Client: The target is a nuclear transport factor 2 family protein from the Terrabacteria group.

Target sequence: MDVVEQIRERTEAMWEVYNSHDADALAAFYEPSYWTTEEEEVRANMRPFRNFGISIRPEETSPPTEIAPGQWEIRQTGHFPLGSVKLVFIWQEFDGVWLLIHTDAE

Starting antibody Fv: VH: EVQLVESGGGLVQPGGSLRLSCAASGFTFSKSVMSWVRQAPGKGLEWVSLIAIYDFTLYADSVKGRFIISRDNSKNTLYLQMNSLRAEDTAVYYCARVTSHWVFDVWGQGTTVTVSS VL: DIQLTQSPSFLSASVGDRVTITCRASQGIDDELAWYQQKPGKAPKLLIYGASTLQSGVPSRFSGSGSGTEFKLTISSLQPEDFATYYCQQSYEITPLTFGQGTRLEIK

Consultant: All the structures and binding outcomes here are computed predictions, not measurements.

Client: Numbering sequentially along each chain, light E32 in CDR-L1 forms a salt bridge with target R47. What does light E32→S do?

Consultant: It is predicted to bind worse. The variant cannot be placed reliably on the target, so its contacts are unknown. The likely cost is the salt bridge, which a short, neutral serine cannot make. The starting design remains the running best.

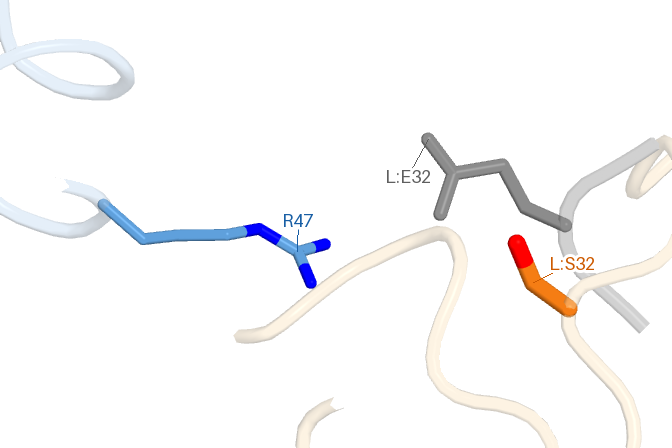
Light E32→S beside target R47, with the old side chain in gray, the new one in orange and the target in blue. These views use one predicted model apiece and draw its polar contacts as dashes; the discussion ignores those that don't recur across predictions.

Client: Heavy K31 in CDR-H1 lies against target E38 and E41, forms a salt bridge with E38, and hydrogen-bonds to Y34 and the backbone of T103. Its own backbone bonds to target N45. What about heavy K31→D?

Consultant: That is a large predicted loss, with no dependable bound structure. Aspartate would put a negative charge beside the target's glutamates, probably turning attraction into repulsion.

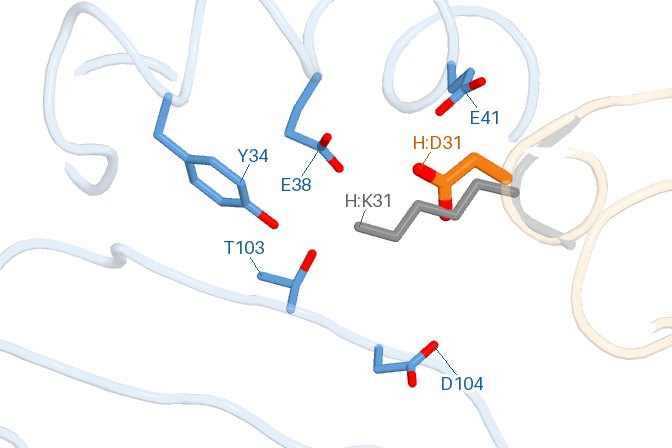
Heavy K31→D laid onto the earlier design's pose, with target Y34, E38, E41, T103 and D104.

Client: And heavy Y54→S in CDR-H2, where the tyrosine rests against target V85 and A105?

Consultant: Predicted binding is far worse, and the variant's placement is uncertain. Serine is small and polar, so it presumably leaves bare the hydrophobic surface that the ring covers.

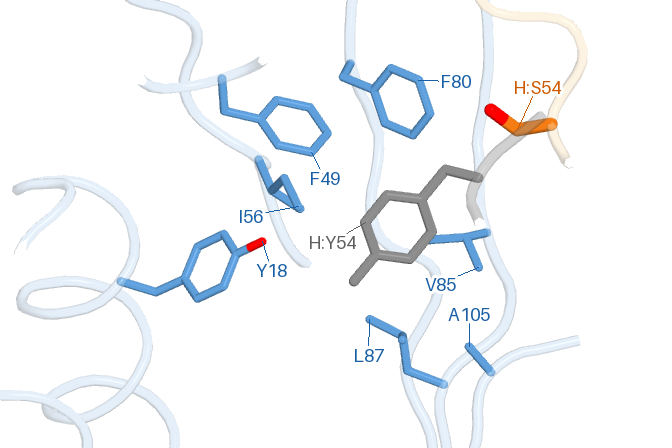
Heavy Y54→S among target Y18, F49, I56, F80, V85, L87 and A105.

Client: Heavy S32 in CDR-H1 only grazes target E41. How does heavy S32→Y fare?

Consultant: It is predicted to be strongly deleterious. There is no trustworthy structure to explain why, though a bulky ring may not fit where the serine sits.

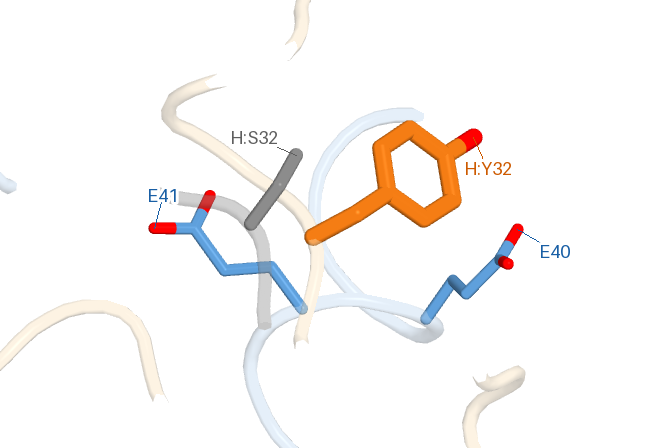
Heavy S32→Y near target E40 and E41.

Client: Heavy L58 in CDR-H2 leans on target F52. What happens with heavy L58→F?

Consultant: The variant is predicted to bind much worse, and its contacts cannot be assigned. Both side chains are hydrophobic, so shape is the likelier problem: a wide, rigid ring may not settle against target F52 as leucine does.

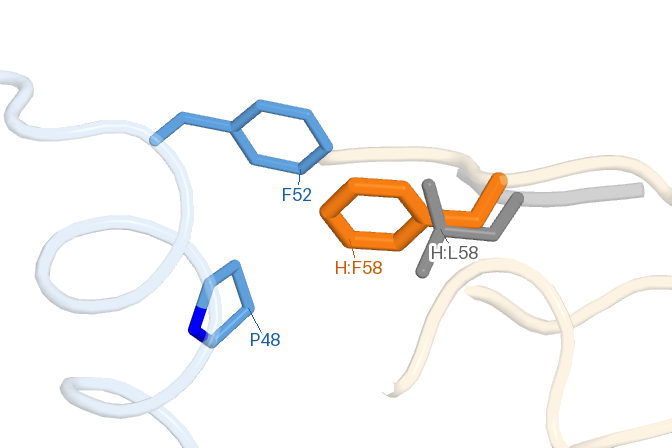
Heavy L58→F with target P48 and F52.

Client: What about light Y92→Q in CDR-L3? The tyrosine's backbone hydrogen-bonds to target R47.

Consultant: This is a predicted gain, and the variant becomes the running best. Glutamine makes the same backbone bond, which needs no aromatic side chain. The contacts at this position don't explain the improvement.

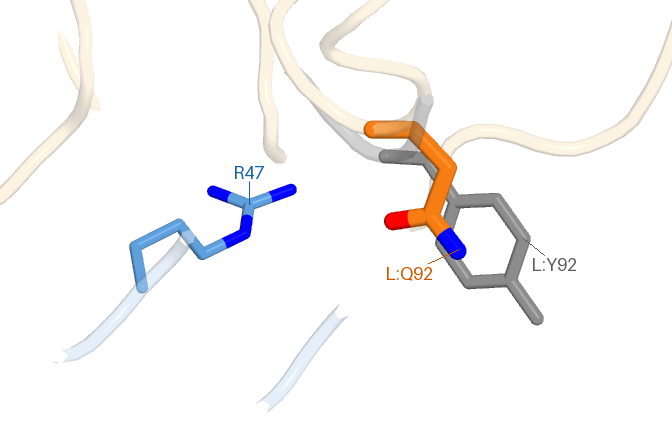
Light Y92→Q beside target R47.

Client: In this running best, heavy Y54 contacts target F49, I56, F80 and V85. What does heavy Y54→W do?

Consultant: It brings a large predicted loss, so tyrosine stays. No convincing bound arrangement emerges. Tryptophan's fused rings may simply be too big for this hydrophobic pocket.

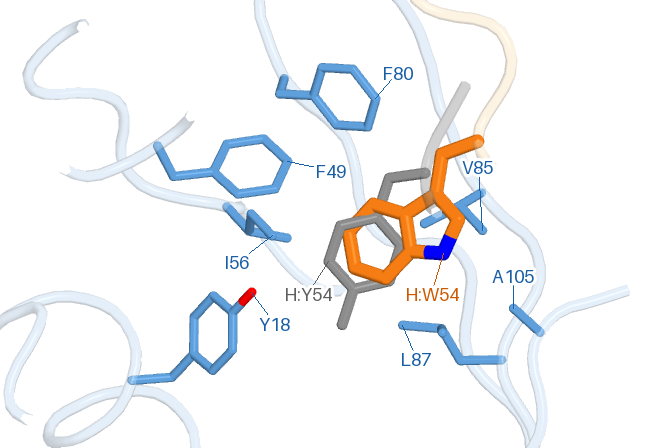
Heavy Y54→W among target Y18, F49, I56, F80, V85, L87 and A105.

Client: Heavy V98 in CDR-H3 just brushes target A44. And with heavy V98→N?

Consultant: That is predicted to be deleterious. Asparagine has equally little contact with target A44, while the backbone bond from light Q92 to target R47 disappears. A polar residue here may disturb how the neighbouring loops sit, which would make the effect indirect.

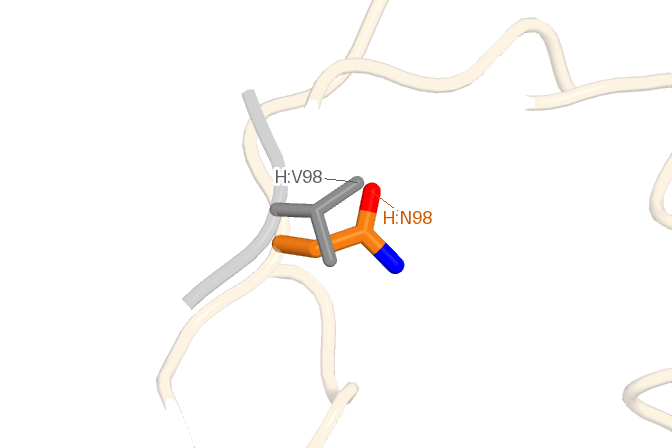
Heavy V98→N, with no target residue close enough to draw.

Client: Heavy T57 in CDR-H2 has no consistent contact with the target. How does heavy T57→K compare?

Consultant: It is predicted to be neutral and is not carried forward. Lysine finds no lasting partner either, which probably explains the tolerance. A hydrogen bond appears between heavy S32 and target E41, without evident benefit.

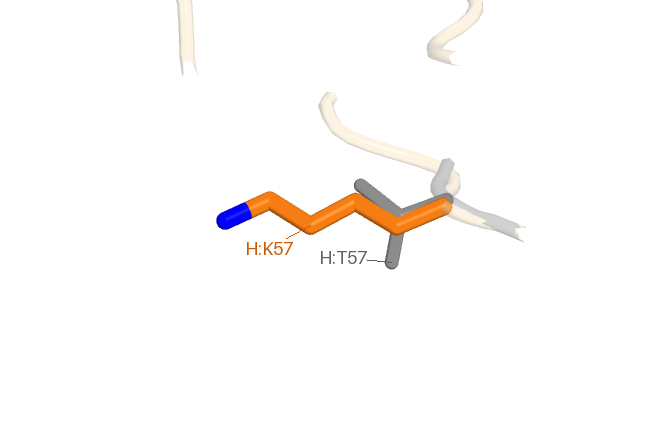
Heavy T57→K, with no target residue near enough to show.

Client: Heavy W102 in CDR-H3 hydrogen-bonds to the backbone of target A44 and lies against A44, R47 and P48. What about heavy W102→Y?

Consultant: The variant is predicted to bind better and becomes the running best, retaining light Q92. Tyrosine keeps the hydrogen bond and the packing with target A44 and R47, but gives up P48. Perhaps a smaller ring that still donates a hydrogen bond fits this helix more comfortably, though the contacts alone don't establish that.

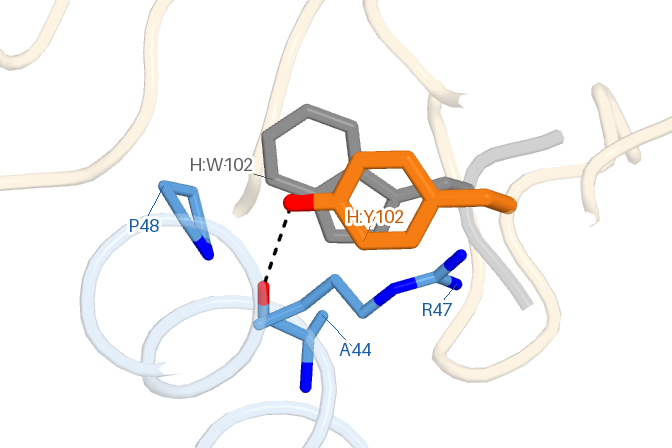
Heavy W102→Y with target A44, R47 and P48.

Client: Heavy Y54 now touches target F80 and V85. What comes of heavy Y54→F?

Consultant: It is predicted to be beneficial and joins the running best. Phenylalanine contacts target F49, I56, F80, V85 and L87, and neighbouring heavy I53 now reaches target F49. Burying a hydroxyl without a partner is costly, so removing it probably lets the ring settle into this nonpolar pocket. Together with the serine and tryptophan variants, that suggests both size and polarity matter here.

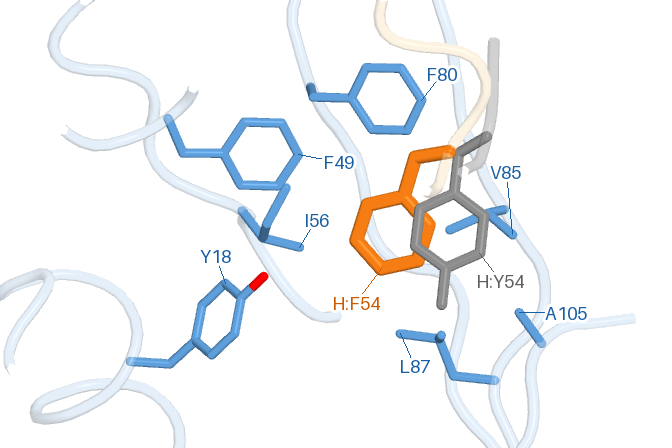
Heavy Y54→F among target Y18, F49, I56, F80, V85, L87 and A105.

Client: Consider heavy K31→T. The lysine still pairs with target E38, lies against E38 and E41, and hydrogen-bonds to T103 and, through its own backbone, N45.

Consultant: Predicted binding is worse. Threonine keeps the backbone bond to target N45, and both it and heavy S32 hydrogen-bond to target E41. These new bonds apparently cannot replace the links to target E38 and T103. The loss is milder than with aspartate, consistent with an acidic patch that favors a positive charge.

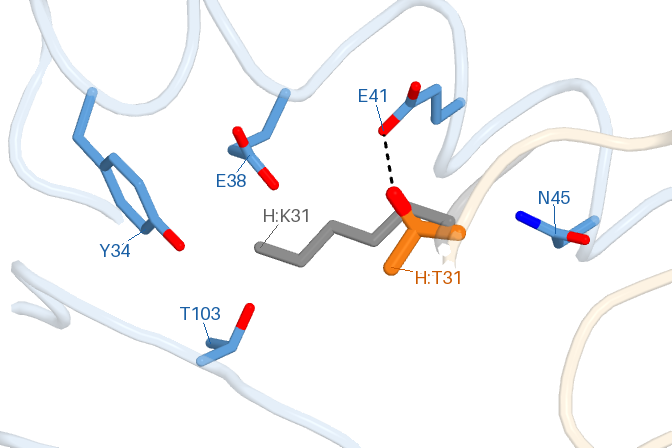
Heavy K31→T with target Y34, E38, E41, N45 and T103.

Client: Light T95 in CDR-L3 makes only glancing contact with target F52. What does light T95→S change?

Consultant: Predicted binding is about the same, so the running best keeps threonine. Serine skims target F52 just as lightly, suggesting that threonine's methyl group contributes little.

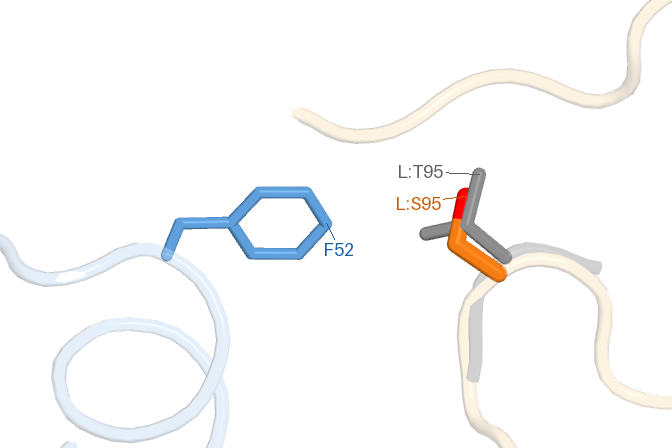
Light T95→S near target F52.

Client: Heavy I53 in CDR-H2 sits against target N45 and F49, and its backbone bonds to N45. How about heavy I53→V?

Consultant: The result is a predicted loss. Valine preserves the interactions with target N45 but no longer touches F49. Being a carbon shorter, it probably lacks the reach for that hydrophobic contact.

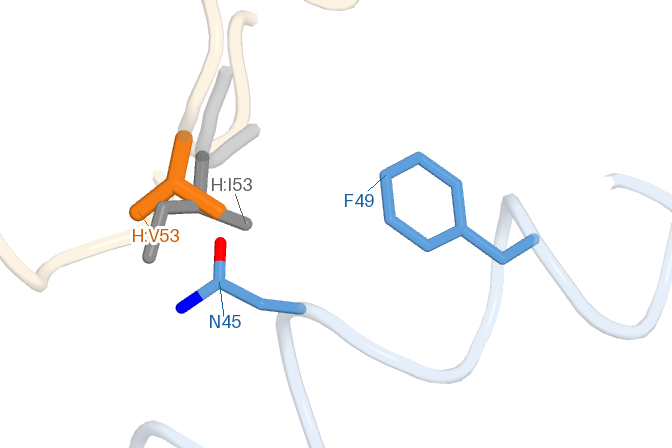
Heavy I53→V with target N45 and F49.

Client: Back at heavy S32, with its faint contact to target E41, what does heavy S32→K do?

Consultant: It is predicted to bind worse, even though lysine lies along target E41 and forms a salt bridge with it, and heavy S100 gains contact with target A44. Those contacts don't explain the result. Since tyrosine also loses here, the position may need a small residue.

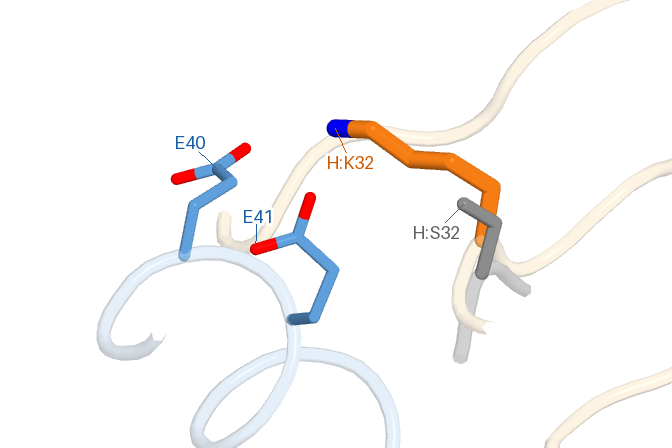
Heavy S32→K near target E40 and E41.

Client: Heavy S100 in CDR-H3 hydrogen-bonds to target E40 through both backbone and side chain, and touches E40 and R43. What about heavy S100→Y?

Consultant: That substitution is predicted to be strongly deleterious. The ring rests against target E40, R43 and A44, but the hydrogen bonds are gone. Added packing seems a poor exchange for well-placed polar bonds on this charged surface.

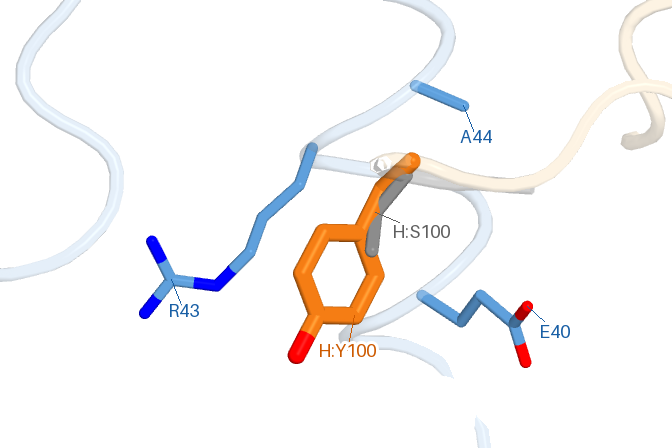
Heavy S100→Y with target E40, R43 and A44.

Client: And heavy S100→K, replacing that same serine bonded to target E40?

Consultant: The prediction is neutral, and serine stays. Lysine retains the backbone bond to target E40 and the contact with E40 and R43. It gains a salt bridge to target E39, but loses the side-chain bond to E40 and brings its charge close to the positive R43. These effects plausibly cancel.

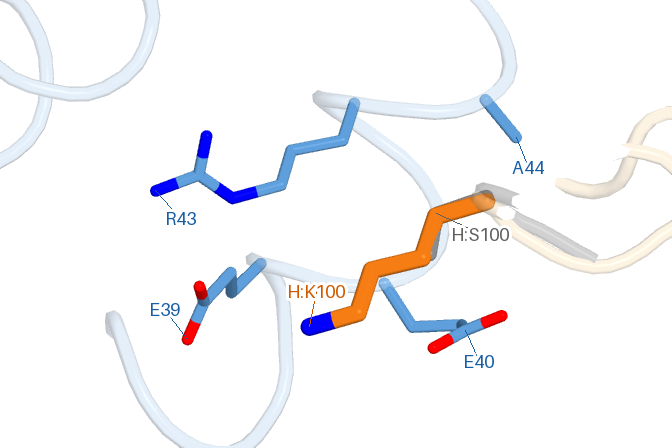
Heavy S100→K with target E39, E40, R43 and A44.

Client: What happens with heavy I53→T, given the isoleucine's contacts with target N45 and F49?

Consultant: Binding is predicted to be far worse. Threonine keeps the backbone bond and packing with target N45 and even adds a side-chain hydrogen bond to it, but loses F49. It is about the size of valine and fares worse, so polarity beside the hydrophobic pocket probably adds to the cost of shorter reach.

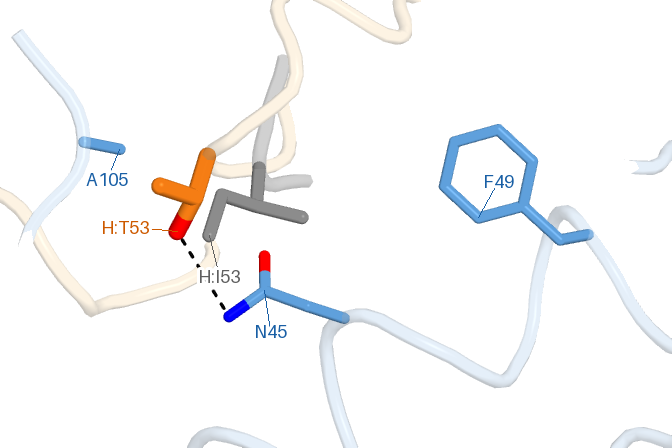
Heavy I53→T with target N45, F49 and A105.

Client: Which design is best overall?

Consultant: The one carrying light Y92→Q + heavy W102→Y + heavy Y54→F. It is predicted to bind far better than the starting design, and its interface is modelled with confidence.

Its sequence: VH: EVQLVESGGGLVQPGGSLRLSCAASGFTFSKSVMSWVRQAPGKGLEWVSLIAIFDFTLYADSVKGRFIISRDNSKNTLYLQMNSLRAEDTAVYYCARVTSHYVFDVWGQGTTVTVSS VL: DIQLTQSPSFLSASVGDRVTITCRASQGIDDELAWYQQKPGKAPKLLIYGASTLQSGVPSRFSGSGSGTEFKLTISSLQPEDFATYYCQQSQEITPLTFGQGTRLEIK

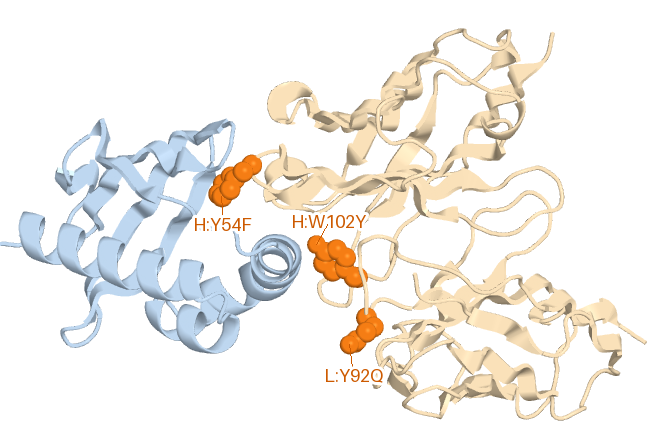
The whole final complex, with the target in pale blue, the binder in pale orange and the side chains that differ from the start as orange spheres.

Client: So what does this target want from a binder?

Consultant: The predictions favor closely fitted hydrophobic side chains in CDR-H2. Heavy F54 occupies the pocket formed by target F49, I56, F80, V85 and L87, heavy I53 reaches target F49, and heavy L58 meets target F52. Heavy F56 covers target P48, F49, F52 and I54, though no variant tests it.

On the polar surface, they favor a long, positive side chain at heavy 31 for target E38, and a residue at heavy 100 that preserves the backbone bond to target E40, as serine and lysine do. Around target A44 and R47, they prefer tyrosine to tryptophan at heavy 102. The backbones of light S91 and Q92 hold target R47, with glutamine favored over tyrosine at light 92 and glutamate over serine at light 32.

They argue against a negative charge at heavy 31, large residues at heavy 32, shorter or polar ones at heavy 53, serine or tryptophan at heavy 54, asparagine at heavy 98, and aromatic rings at heavy 58 or 100. An added hydrogen bond or salt bridge is not enough by itself: the predicted gains come from somewhat smaller side chains that preserve the main existing interactions.